# A minibinder for trafficking protein particle complex subunit 3-like protein

Our starting design is a 66-residue, three-helix binder lying against a largely helical face of trafficking protein particle complex subunit 3-like protein. Every structure and outcome here comes from computation, not from experiment.

Target: MSRPAHRRPEYHKINKDLFVLTYGALVAQLCKDYEKDEDVNQYLDKMGYGIGTRLVEDFLARSCVGRCHSYSEIIDIIAQVAFKMYLGITPSVTCNNSSKNEFSLILEKNPLVEFVEELPAGRSSLCYCNLLCGIIRGALEMVHLAADVTFLQDRLKGDSVTEIGITFLKKRDEKKYRGKK

Starting binder: MSFSEKFDELFGEYVSEEHKLLFKLFFEAILENPPNPSEDSAEKAAKIAMRVAKTSIKEYKEYIKQ

Helix 1 touches the target's Leu18. Helix 2 runs across the target's Phe19, Leu26 and Met47, with salt bridges to its Arg54 and Arg62. Helix 3 follows the target from Gln29 back to Ile14. Each variant carries one or more swaps in the binder and is compared with the reference, the best design so far.

## Helix 2 and its surroundings

Would E18W/F26L/Y63K make the binder better?

Result: Probably not; it looks far worse. The binder's Phe26 nestles among the target's Phe19, Thr22, Tyr23, Leu26, Met47 and Leu131, whereas leucine reaches only Phe19. Trp18 gives up the salt bridge to the target's Arg62, and Lys63 the hydrogen bond to its Asp17. Any of these losses could matter.

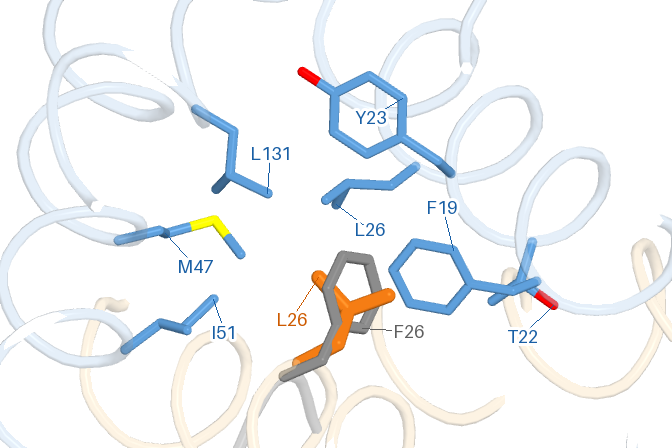
F26L near the target's Phe19, Tyr23 and Met47, with the old side chain gray, the new one orange and target residues blue. Throughout, dashed lines are the polar contacts of just the one model drawn; the description keeps to bonds found in a majority of the models.

If F7Y/L25R/I30L went into the binder, would the complex be more or less stable?

Result: Less stable, by prediction. The binder's Arg25 gains a salt bridge to the target's Asp58 but loses leucine's contact with Ile51. Tyr7 leaves the target's Leu18, and the binder's Leu30 keeps the target's Met47 but not its Leu26. The new charge pair may not repay the lost hydrophobic packing.

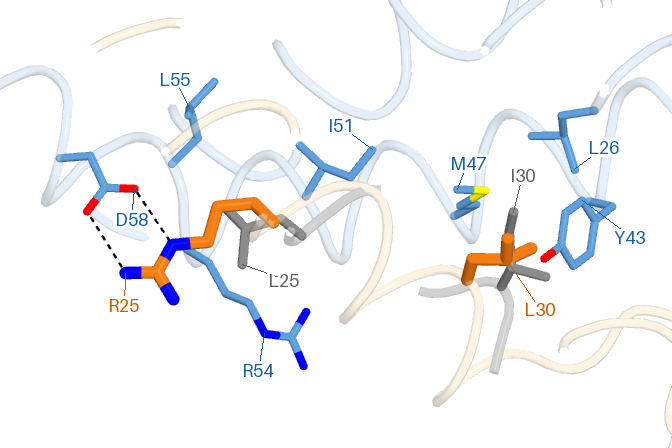
L25R and I30L beside the target's Leu26, Met47, Ile51 and Asp58.

Does F23G/F26Y/E59R leave binding unchanged?

Result: No, predicted binding drops sharply, and the binder cannot be placed reliably. Glycine removes a ring that lay against the target's Leu18, Phe19 and Thr22, and it tends to loosen helices. Tyrosine brings a hydroxyl to a mostly nonpolar site. Both are likelier suspects than the swap at binder Glu59, which only grazes the target.

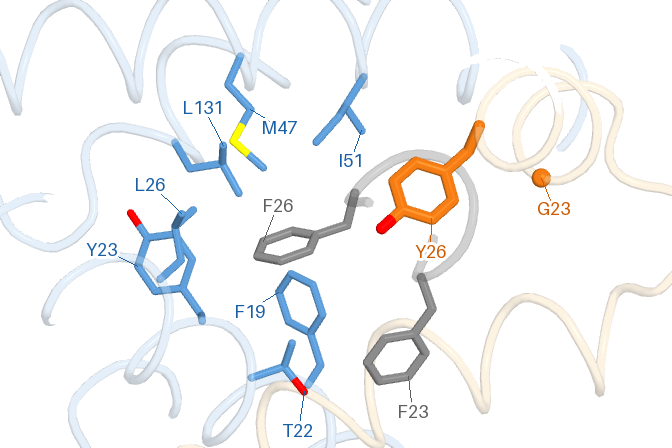
F26Y and F23G laid onto the reference's pose, near the target's Phe19, Thr22 and Tyr23.

Is the I30M variant a stronger binder?

Result: No, it is predicted to bind about as well. Like isoleucine, methionine meets the target's Leu26 and Met47, so this spot seems to accept either hydrophobic shape. The reference stays.

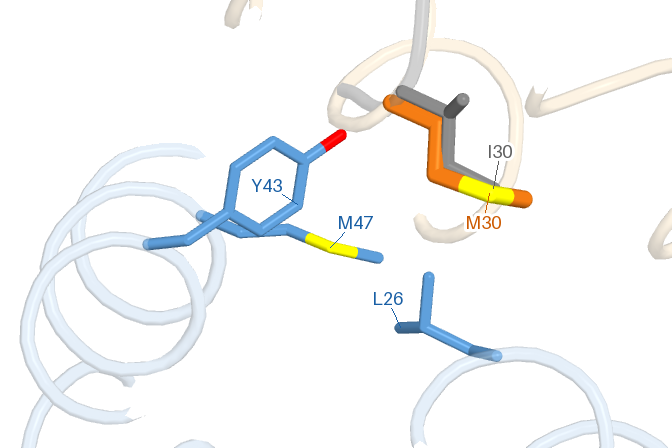
I30M beside the target's Leu26, Tyr43 and Met47.

Does E32P render the binder less effective at binding?

Result: Yes, less effective in the model. The binder's Glu32 pairs with the target's Arg54, which proline cannot do. Binder Glu28 takes over that salt bridge, so the cost may instead come from proline disturbing the end of the helix, or from contacts lost farther off, at the target's Arg62 and Tyr86.

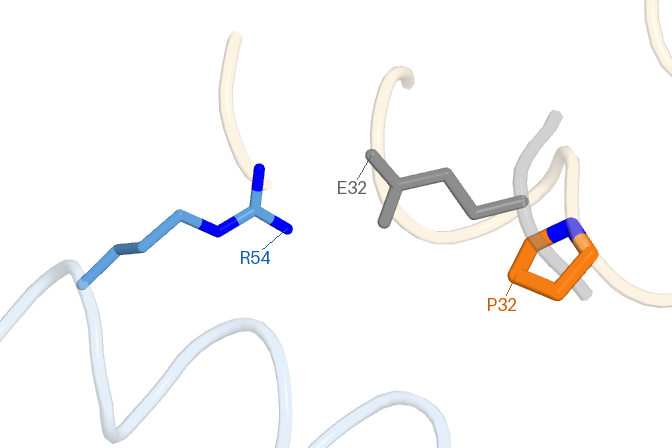
E32P next to the target's Arg54.

Is the I30V/K44E/S56T variant a stronger binder than the reference?

Result: No, it is predicted to be much weaker, with no dependable placement. Valine shortens a side chain that reached the target's Leu26 and Met47. Threonine adds a methyl where the binder's Ser56 hydrogen-bonds to the target's Thr22, possibly crowding it. Binder Lys44 had no lasting target contact, and we cannot single out a cause.

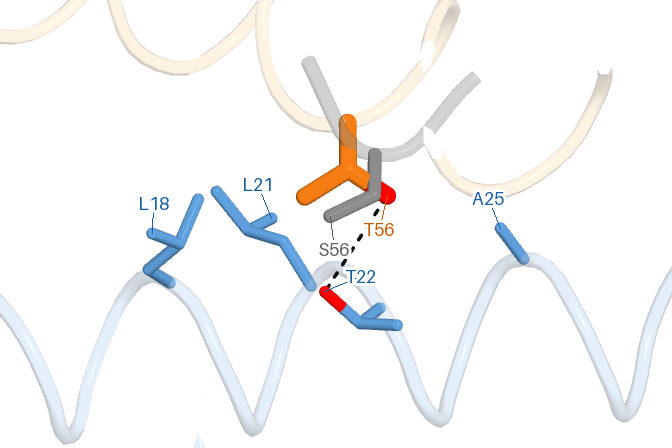
S56T among the target's Leu18, Leu21, Thr22 and Ala25.

Would E18Y/L21K/V52F improve the binder?

Result: Probably not; it looks much worse, and how it would sit is uncertain. Tyrosine removes the charge that paired with the target's Arg62, and lysine replaces a leucine lying against its Leu55 and Asp58. Phenylalanine may be too bulky where valine met the target's Ala25 and Leu26.

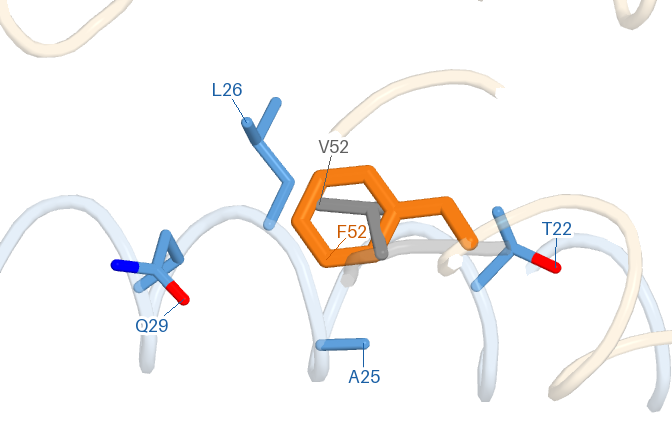
V52F facing the target's Thr22, Ala25, Leu26 and Gln29.

With F26V in the binder, would the complex be more or less stable?

Result: Far less stable, as computed, and no convincing arrangement emerges. Here the swap stands alone. Valine is hydrophobic too, but presumably too short to fill the hollow around the target's Phe19, Tyr23 and Met47.

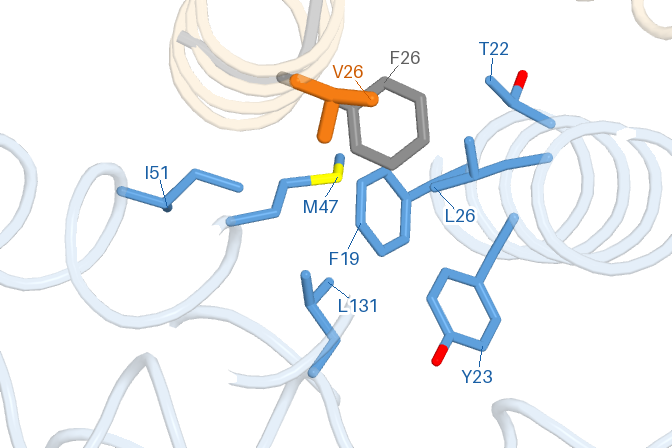
F26V amid the target's Phe19, Tyr23, Leu26 and Met47.

## Helix 1 and the flanks of helix 2

Does F11I leave binding unchanged?

Result: Yes, predicted binding is about the same. Isoleucine covers the target's Leu18 as phenylalanine did, suggesting that this contact needs no aromatic ring. The swap is not kept.

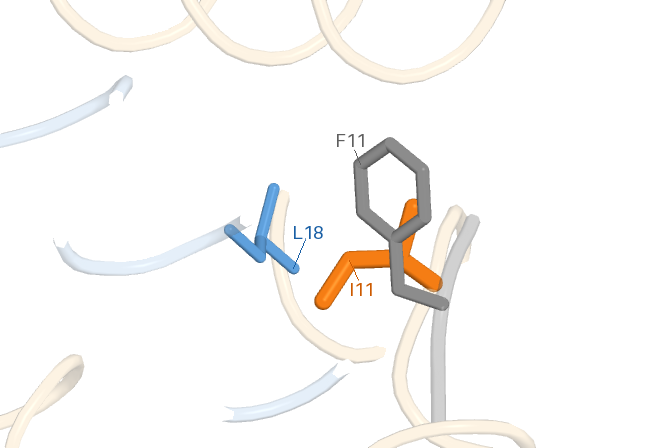
F11I against the target's Leu18.

Is the S16F/F26S/P35F variant a stronger binder?

Result: No, it is expected to be far weaker, and its position is unresolved. Small, polar serine would leave the hollow around the target's Phe19 unfilled, which fits the F26V outcome. The loop swaps may contribute too, since binder Ser16 hydrogen-bonded through its backbone to the target's Asn15, and Pro35 rested on its Tyr34.

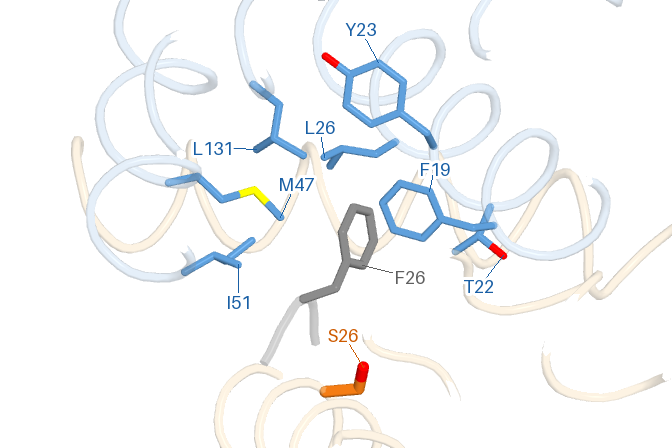
F26S laid onto the reference's pose, among the target's Phe19, Tyr23 and Met47.

Does L21K alone render the binder less effective?

Result: No, it is predicted to be far more effective, and it becomes the reference. Leucine lay against the target's Leu55 and Asp58, while lysine merely brushes Asp58. A positive charge plausibly suits that acidic neighbor, though the contacts do not explain so large a gain. The earlier E18Y/L21K/V52F setback therefore probably involved the other swaps.

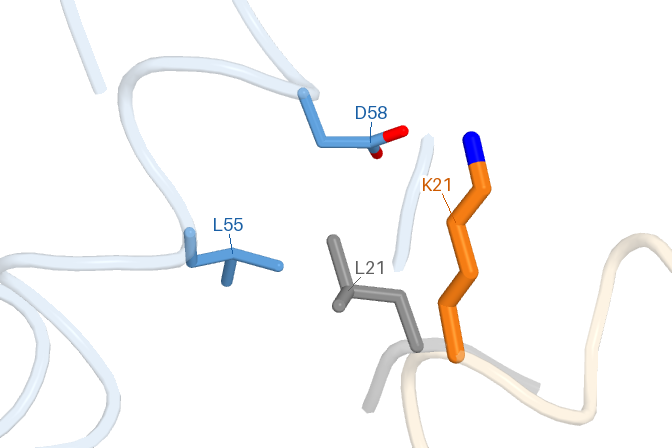
L21K near the target's Leu55 and Asp58.

## Helix 3 and its neighbors on helix 2

Is the Y60F variant a stronger binder than this new reference?

Result: No, it is modelled as much weaker. Without its hydroxyl, the ring keeps the target's Ile14 and Leu18 but loses its Leu21. The salt bridge from binder Glu18 to target Arg62 also goes. Tyrosine showed no hydrogen bond to the target, so the size of the drop is hard to explain.

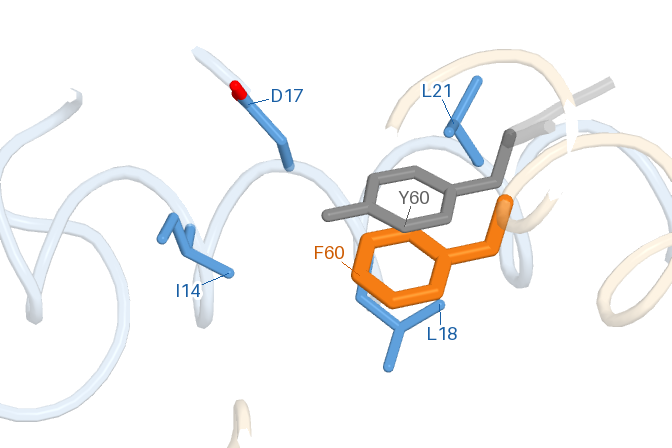
Y60F beside the target's Ile14, Asp17, Leu18 and Leu21.

Would L25I make the binder better?

Result: Probably not; it looks unchanged. Isoleucine keeps the target's Arg54 and trades its Leu55 for Ile51, apparently an even exchange of nonpolar contact. Leucine stays.

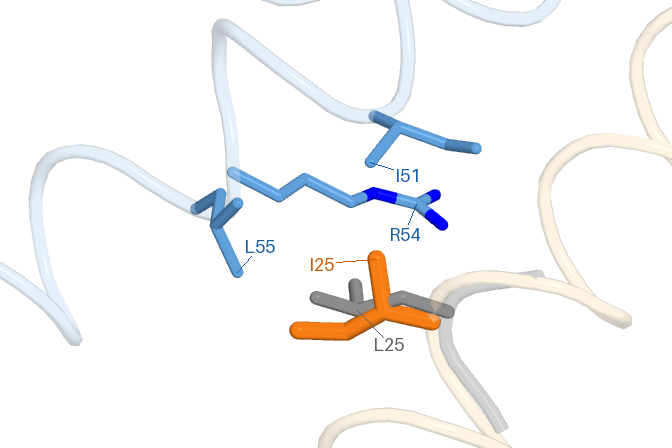
L25I against the target's Ile51, Arg54 and Leu55.

If H19E/I48L/Y60F went into the binder, would the complex be more or less stable?

Result: More stable, by prediction, and all three swaps enter the reference. The binder's Glu19 keeps histidine's hydrogen bond to the target's Asn15. Leu48 settles against the target's Leu26 and Gln29, where isoleucine only skimmed Gln29 and Asp33. Phe60 now retains the target's Leu21 along with Ile14 and Leu18. Tighter packing at binder position 48 may help, but no swap can be credited alone, and the effect of Y60F evidently depends on its company.

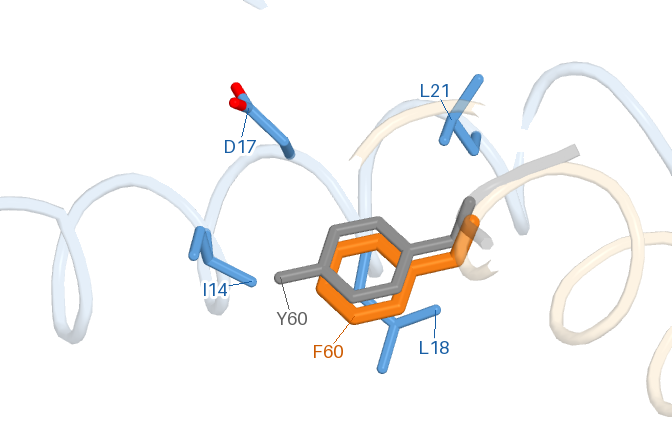
Y60F, from H19E/I48L/Y60F, near the target's Ile14, Leu18 and Leu21.

Does I57M leave binding unchanged?

Result: Yes, essentially unchanged in the prediction. Both side chains offer a nonpolar surface to the target's Leu18, and isoleucine is retained.

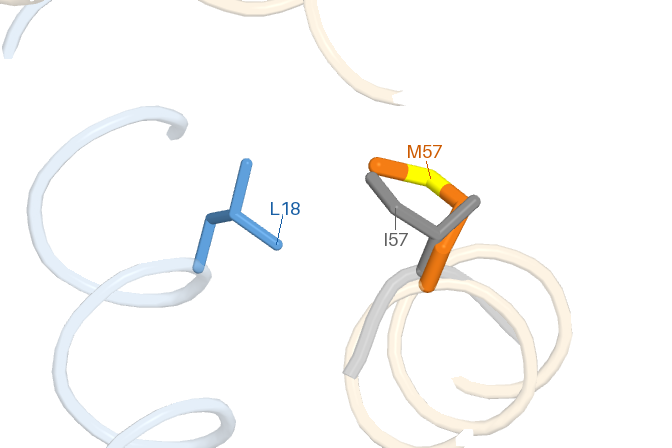
I57M next to the target's Leu18.

Is the E59L variant a stronger binder?

Result: No, it is predicted to bind about equally well. Glutamate and leucine each just graze the target's Leu21, probably too lightly for the chemistry to matter. The reference stands.

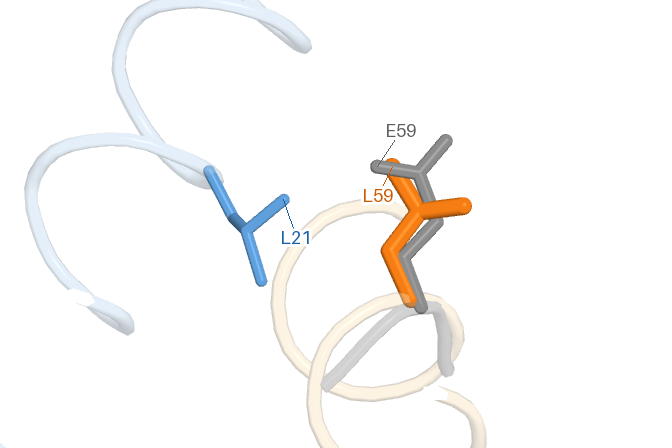
E59L near the target's Leu21.

Does F60V render the binder less effective?

Result: Yes, much less effective, as modelled. The ring spanned the target's Ile14, Leu18 and Leu21, but valine reaches only Leu18. The binder's Ser56 also loses its hydrogen bond to the backbone of target Thr22, and Ile57 leaves target Leu18. A small side chain seems unable to hold this stretch in place.

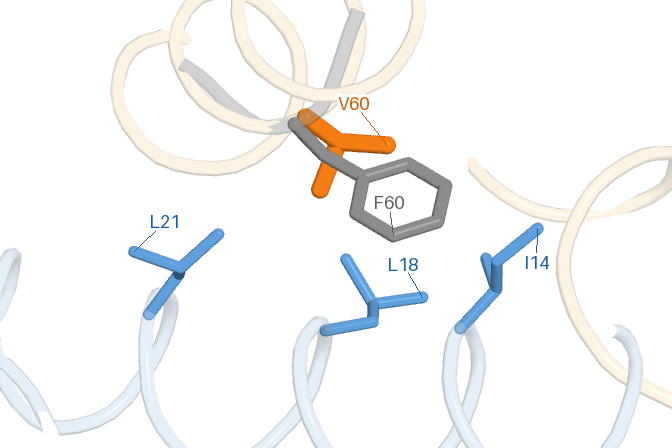
F60V facing the target's Ile14, Leu18 and Leu21.

## The whole interface

The best design carries H19E/L21K/I48L/Y60F. It is predicted to bind far better than the start, with a confidently modelled interface in which its Lys21 forms a salt bridge to the target's Asp58.

Final binder: MSFSEKFDELFGEYVSEEEKKLFKLFFEAILENPPNPSEDSAEKAAKLAMRVAKTSIKEFKEYIKQ

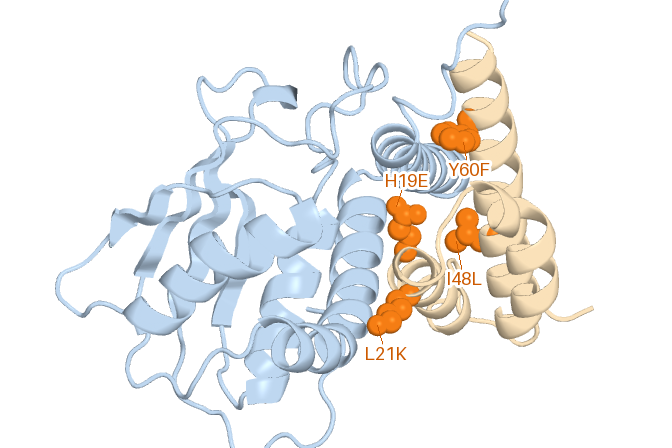
The final complex, with the target pale blue, the binder pale orange and the side chains changed from the start as orange spheres.

What does this target want? The predictions favor large rings at two binder positions: phenylalanine at 26, among the target's Phe19, Tyr23, Leu26 and Met47, and an aromatic at 60, spanning its Ile14, Leu18 and Leu21. Whether tyrosine or phenylalanine suits position 60 depends on the other swaps.

Around these, they favor hydrophobic side chains at binder positions 11, 25, 30 and 57, with some freedom of shape, while position 59 seems permissive. At the polar edge, they favor lysine at 21, near the target's Asp58, and glutamate over proline at 32, near its Arg54. Glu19 and Leu48 in the binder are supported only together with Phe60.

Above all, the predictions argue against shrinking either ring. They also counsel caution with binder Phe23, Val52 and Ser56, which were changed only in combinations that fared poorly.